# A nanobody against the helical face of a DUF6673 protein

A phenylalanine on a helix of the target, a DUF6673 domain-containing protein, marks this site: leucine, methionine and threonine side chains from a nanobody (VHH) gather around its ring.

Target sequence: MIINGVELEDLDIYDVEVAEKYEKVIENINKNQKFEGLKDSVVIRKLCEEIFNVFNELFGEGTDRKVFGDRVNLKICLEAFASLTDQINSQKEELENIVSKYSPNRAQRRAKK

Starting binder: QVQLVESGGGLVQPGGSLRLSCVASGFSFLAMMTGYMGWFRQAPGKEREGLSRISNGGKGLTSYSDSVKGRFTISRDNAKNTVYLQMNSLKPEDTAVYYCARGDGGFLDPAEFDYWGQGTQVTVSS

The predicted pose of the binder on its target:
Amino acid sequence: MIINGVELEDLDIYDVEVAEKYEKVIENINKNQKFEGLKDSVVIRKLCEEIFNVFNELFGEGTDRKVFGDRVNLKICLEAFASLTDQINSQKEELENIVSKYSPNRAQRRAKK
Amino acid sequence: QVQLVESGGGLVQPGGSLRLSCVASGFSFLAMMTGYMGWFRQAPGKEREGLSRISNGGKGLTSYSDSVKGRFTISRDNAKNTVYLQMNSLKPEDTAVYYCARGDGGFLDPAEFDYWGQGTQVTVSS
Repeated sequence: MIINGVELEDLDIYDVEVAEKYEKVIENINKNQKFEGLKDSVVIRKLCEEIFNVFNELFGEGTDRKVFGDRVNLKICLEAFASLTDQINSQKEELENIVSKYSPNRAQRRAKK
Repeated sequence: QVQLVESGGGLVQPGGSLRLSCVASGFSFLAMMTGYMGWFRQAPGKEREGLSRISNGGKGLTSYSDSVKGRFTISRDNAKNTVYLQMNSLKPEDTAVYYCARGDGGFLDPAEFDYWGQGTQVTVSS
């Protein structure tokens, strides 16, 4: 996959080791965050640093510097995170398509009338 | 505390339309960019049925069950943390409690969803 102009190895979320890392990363980011009363610059830094940690946990230490350099830019970080999650969701949809090929009951539901 | 709250249910005649809304709150900002939002329904005496889901993230990839494809449309407004179900050409068979859900799986299967709203009743009757 290409993130912010940098090529990263595609994640195979159906490999057990990759799935376990992804699940841990998702568990950490599902925590509620409070941004009330914080300055915009503090919010930008907190979100970007969380995204840096996501990339380092999934792709290895130092990945945040490879992808983002020295910049702490919210738009770049959010676009990178969205691209990552789109790649993951595309794999889940590919699996649904594979499974549906071997599920005759779904075809029978469509053949009513 | 995380919440999903459905609204927009009600009584409608066959052939009519309704738009359901689901507001998500209490999830972290980045968490709302992962996984899926989905719509399910349950009629009395039946199992909960998956209708549609939309991926969170940039693309908003959609899927529909065969029973609603062409009649129902799922959409999302990320600024409002809200997911919609536009229901057109409603039939008496669409009468059910409709649930919004969030999960990490790609299937329209209740087991793939971890968070659920309390539901909103839709009744299609002349």

In the starting design, CDR1 covers that phenylalanine, F81, and the target's nearby I26, I29, L47, I51 and L78. CDR2 follows the more polar stretch of target D86, N89, E93 and E96, while CDR3 reaches target K92, L95 and V99. Numbering is sequential along each chain and follows no antibody scheme.

Every structure and binding outcome here is a computational prediction, not a measurement. Each candidate adds swaps to the running best, initially the starting design, and is compared with it.

## CDR1 and CDR2 along the helices

L30Y+S55P is predicted to disfavor binding. The binder's Y30 keeps leucine's contacts with target I29, L47, E50, I51 and F81 and adds a hydrogen bond to the L47 backbone, but P55 only grazes target N89, where serine rested. Binder A31 gains a backbone hydrogen bond to target N30, while S28 loses its bond to target I29, and G58 and K59 lose theirs to target D86. Either swap could be shifting the loops.

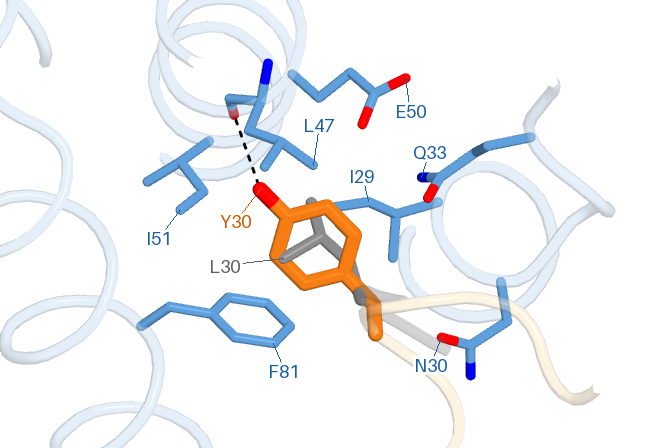
L30Y among target I29, L47, E50, I51 and F81, with the old side chain gray, the new one orange and target residues blue. Dashes in these pictures mark polar contacts in a single prediction; the description keeps to bonds found in a majority of the models.

In mutant R53G+N56R, predicted binding is greatly diminished. Binder R53 originally forms salt bridges with target E93 and E96, and N56 only brushes target N89. The variant cannot be placed reliably on the target. Removing the positive charge beside these glutamates is a plausible cause, though the new arginine may contribute.

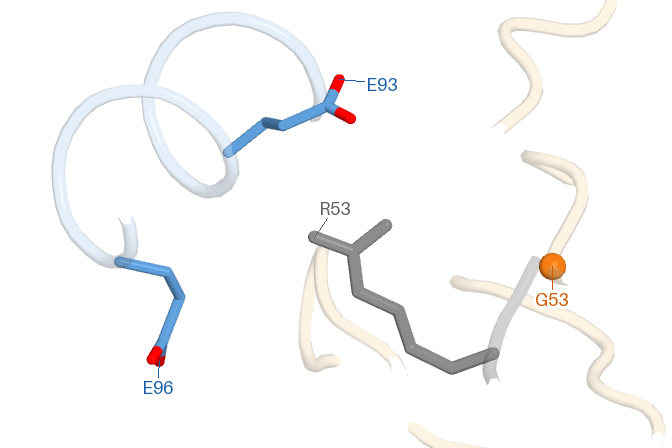
R53G with target E93 and E96.

Under S28R+T34Q, the computed affinity hardly moves. Binder R28 trades serine's hydrogen bond to the target I29 backbone for a salt bridge with E50 and contact along K31, N32 and Q33. Binder Q34 stays against target I26 and F81, reaches T85 and hydrogen bonds to N30. The added contacts bring no evident net benefit, and neither swap is kept.

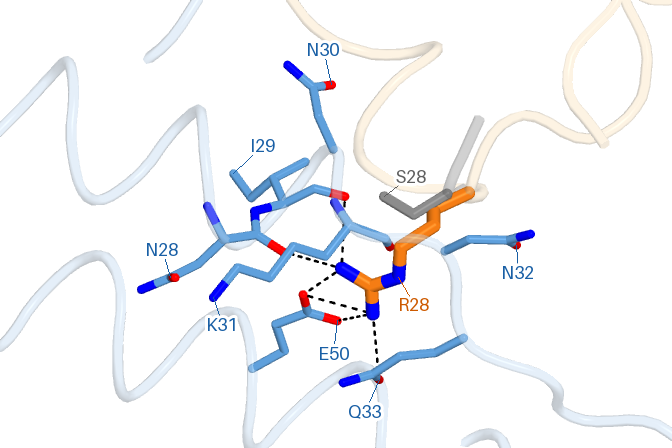
S28R with target I29, K31, N32, Q33 and E50.

The M33V variant's modelled grip is far looser than before. Binder M33 lies against target F81 and A82, with its backbone hydrogen bonded to T85, whereas valine yields no dependable model of the complex. A short, branched side chain probably cannot fill the space that flexible methionine occupies.

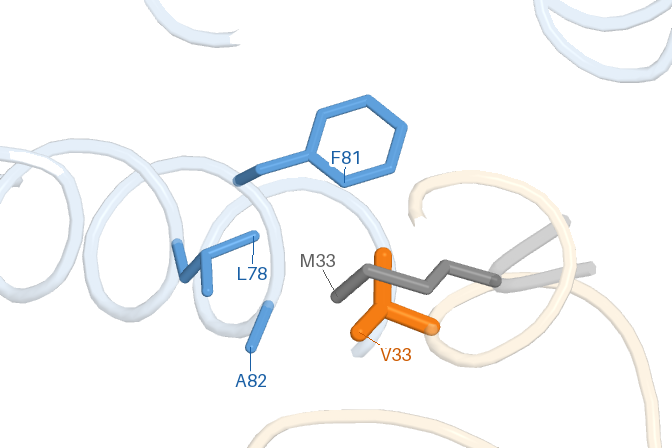
M33V with target L78, F81 and A82.

## The rim and the polar contacts

Introducing G26S+N56S lowers the predicted affinity. Binder position 26 has no lasting contact with the target in either form, and position 56 only skims target N89 before and after. The contacts do not explain the loss.

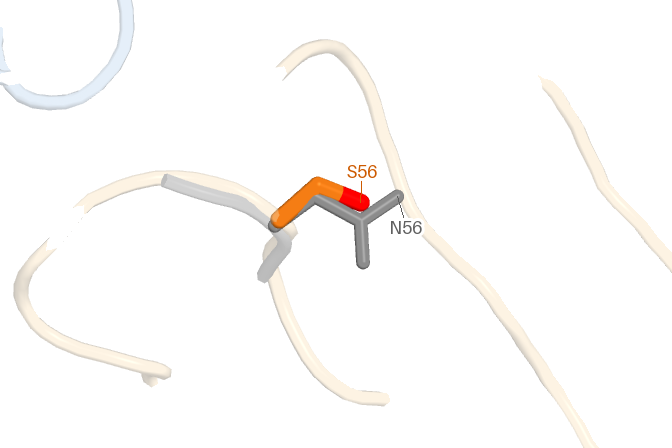
N56S, with no target residue near enough to be drawn.

S28D+K59L is expected to disfavor binding. Binder D28 hydrogen bonds to the backbone of target N32, where serine bonded to that of I29. Binder L59 keeps lysine's backbone bond and packing with target D86 but removes a positive charge beside that acid. The displaced bond, the charge changes or both may be responsible.

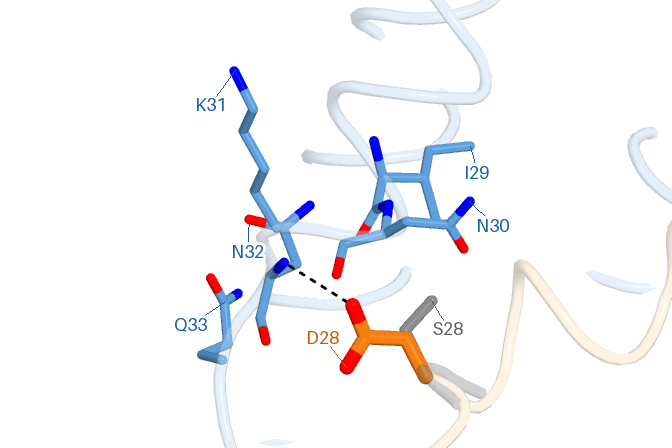
S28D beside the target stretch from I29 to Q33.

In mutant A31S+L108N, predicted binding is essentially preserved. Binder S31 turns alanine's faint contact with target N30 into packing and a hydrogen bond, while position 108 remains at the fringe of target E96. The new bond may do little more than replace one with water. The running best is unchanged.

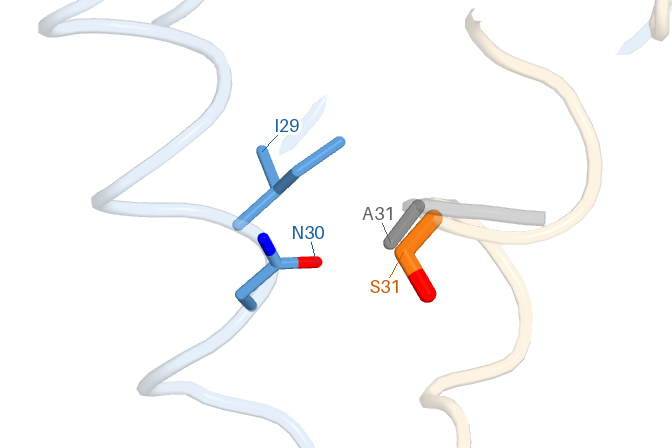
A31S with target I29 and N30.

Under Y36F+K59S, the modelled affinity stays about level. Without the hydroxyl, binder F36 loses hydrogen bonds to target E93 and the N89 backbone, but its ring still lies on N89 and K92. Binder S59 keeps the backbone bond to target D86 and adds a side-chain bond. Either the hydroxyl matters little or serine compensates, and the pair is not carried forward.

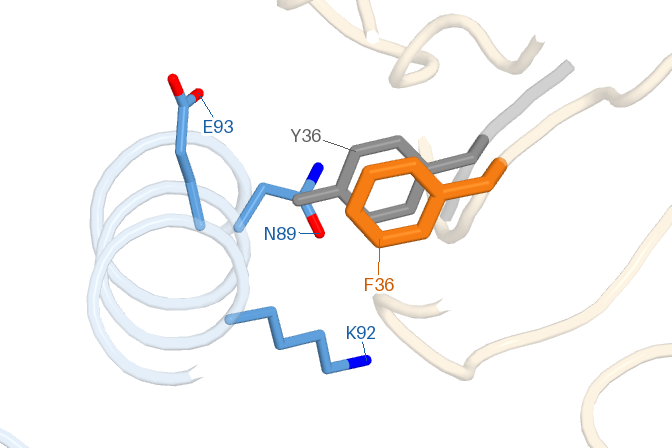
Y36F with target N89, K92 and E93.

The S28D+G58K variant's predicted grip is looser than before. Binder D28 loses the hydrogen bond to the target I29 backbone and makes only glancing contact. Binder K58 retains the backbone bond to target D86 and also meets A82. Both candidates with D28 fall behind, which casts suspicion on aspartate, although neither isolates it.

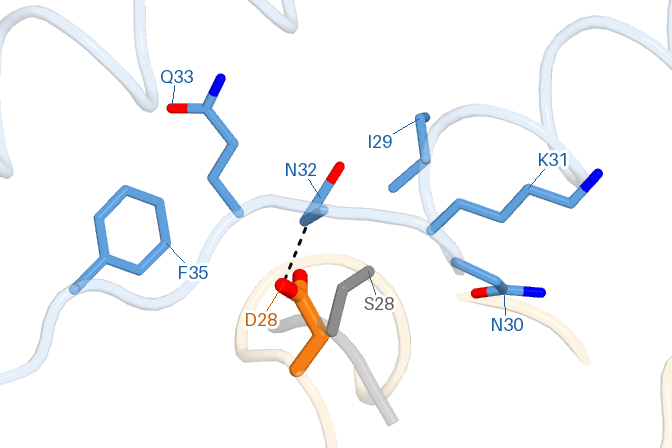
S28D with target I29, N32, Q33 and F35.

## The hydrophobic patch and neighboring glycines

Introducing F29L+G35L sharply lowers the computed affinity. Binder F29 spans target L47 and L78, whereas leucine reaches only L78, and L35 loses glycine's light touch on target N89. Hydrogen bonds from binder S28 and Y36 to the target backbone also disappear. A bulky replacement for glycine may distort CDR1, but this pair does not separate the swaps.

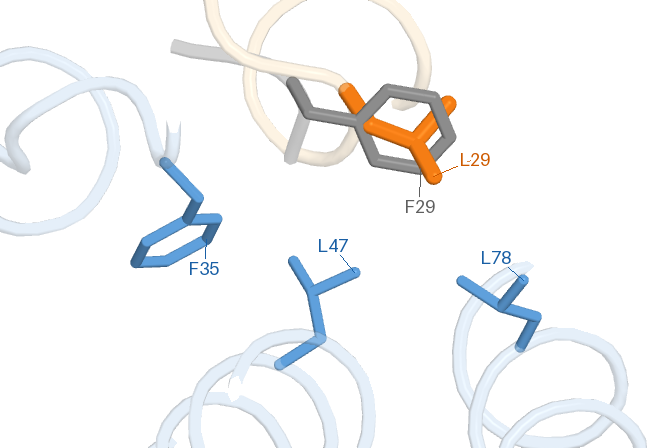
F29L with target F35, L47 and L78.

T34G+G58H is predicted to disfavor binding strongly. Beforehand, binder T34 sits against target I26 and F81, and the G58 backbone bonds to target D86. Afterward, the binding geometry is too uncertain to read. Glycine may leave a gap in the hydrophobic patch, or histidine may strain CDR2.

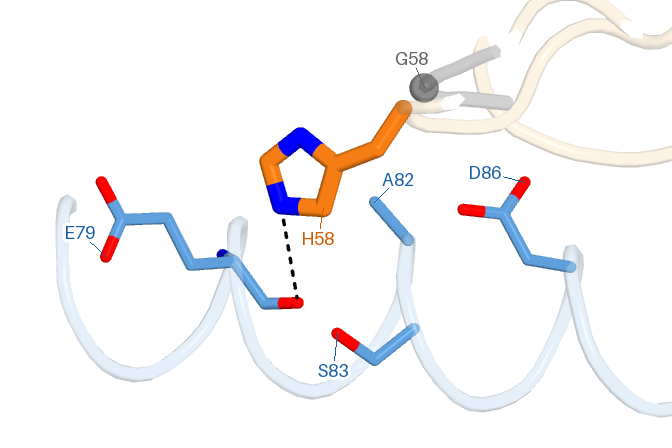
G58H with target E79, A82, S83 and D86.

## CDR3 and the outer edge of CDR1

In mutant G106I, modelled binding is roughly preserved. Binder I106 settles against target L95 and E96, where glycine made little contact. Binder D104 gains a salt bridge with target K92, but Y36 loses its bond to the target N89 backbone. These changes may cancel, and the starting design remains the running best.

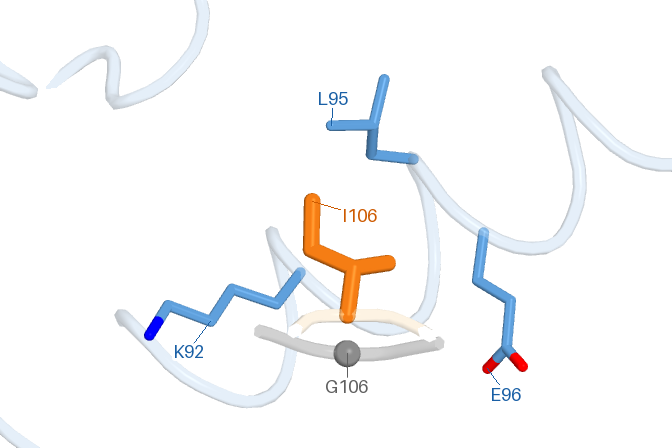
G106I with target K92, L95 and E96.

Under S28T, the predicted affinity moves upward. Threonine keeps serine's hydrogen bond to the target I29 backbone and its contact with Q33, and adds packing against N30. The extra methyl group plausibly improves the fit while leaving the hydroxyl in place. This candidate becomes the running best.

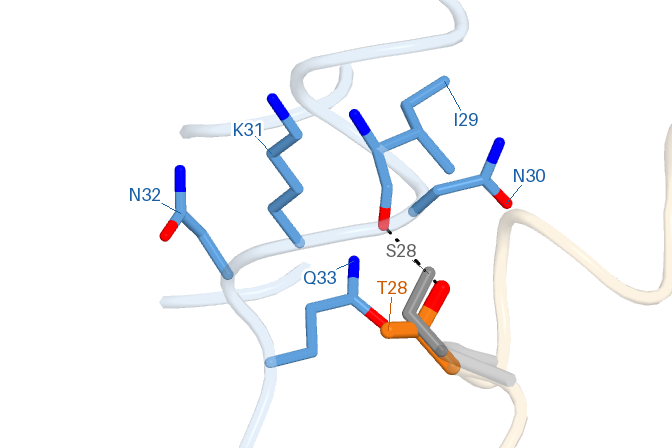
S28T with target I29, N30 and Q33.

The F29L+D104Q variant's computed grip is tighter than before. Binder L29 holds target L78 but gives up L47 and a backbone hydrogen bond to Q33. Binder Q104 keeps its backbone bond to target K92 and now reaches I26. Binder M33 also gains target L78, while T28 loses its packing on target N30 and Q33. Glutamine's longer reach may outweigh the losses, though neither swap is tested alone. Both join T28 in the running best, so L29 can be tolerated despite the earlier result with G35L.

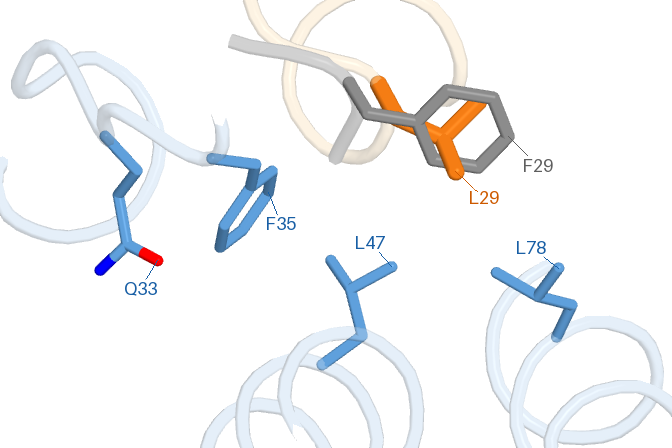
F29L with target Q33, F35, L47 and L78.

## CDR1 at the center of the site

Introducing Y36F+G60E raises the predicted affinity. Binder F36 again loses the hydroxyl's hydrogen bonds, and its ring rests on target N89 and K92 in place of N89 and E93. Binder position 60 makes no persistent contact either way. Elsewhere, binder A31 closes on target N30 and binder L61 on target N89, suggesting a subtle reseating that cannot be assigned to either swap. Both are carried forward.

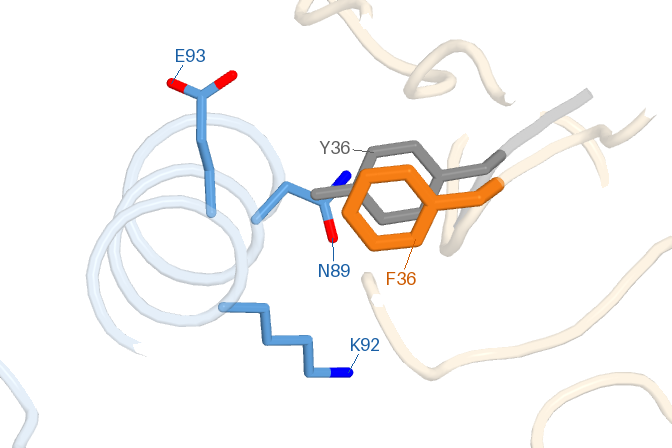
Y36F beside target N89, K92 and E93.

L30V is expected to disfavor binding. The shorter valine still touches target I29, I51 and F81 but no longer reaches E50. Binder T28 loses its bond to the target I29 backbone, and binder R53 its salt bridge with target E93. Leucine's length seems to help seat the wider interface, and the running best retains it.

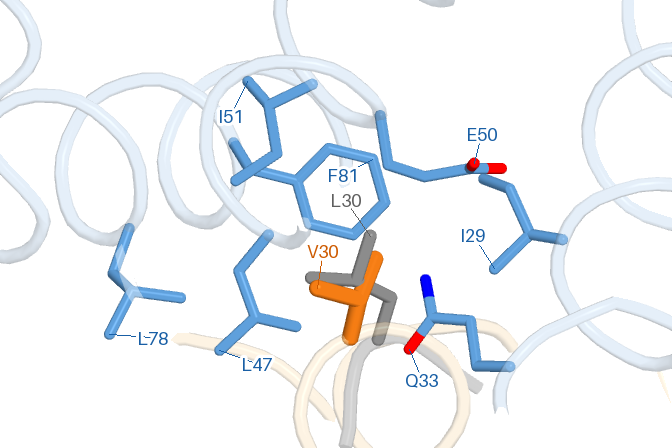
L30V with target I29, E50, I51 and F81.

## The whole interface

The best design overall carries S28T+F29L+Y36F+G60E+D104Q. It is predicted to bind far better than the start, and its interface is modelled with confidence.

Final binder: QVQLVESGGGLVQPGGSLRLSCVASGFTLLAMMTGFMGWFRQAPGKEREGLSRISNGGKELTSYSDSVKGRFTISRDNAKNTVYLQMNSLKPEDTAVYYCARGQGGFLDPAEFDYWGQGTQVTVSS

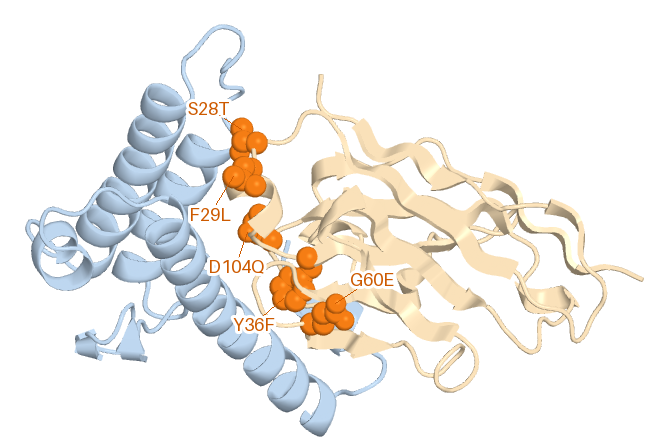
The final complex, with the target pale blue, the binder pale orange and side chains that differ from the start as orange spheres.

The predictions favor a closely fitted hydrophobic CDR1 around target F81, with leucine at binder position 30 and methionine at 33. Valine is disfavored at both, especially 33. Binder position 34 appears to need a side chain that covers target I26 and F81, as threonine and glutamine do. At binder position 28, threonine is preferred, offering a hydroxyl to the target backbone along with some packing. Leucine can suffice at 29 against target L78, and position 36 is served by an aromatic ring over target N89 and K92, with no hydroxyl required.

On the polar side, the best-ranked design keeps positively charged binder R53 facing target E93 and E96, and the backbone of binder positions 58 and 59 bonded to target D86. In CDR3, Q104 links target I26 and K92, while F107, never varied, covers target L95, E96 and V99. Support for binder L29, F36, E60 and Q104 comes only from paired swaps.

With the same caution about pairs, the predictions argue against aspartate at binder position 28, glycine at 34 or 53, a bulky residue at 35, and tyrosine at 30 combined with proline at 55. Extra hydrogen bonds or salt bridges at the rim do not reliably raise predicted affinity.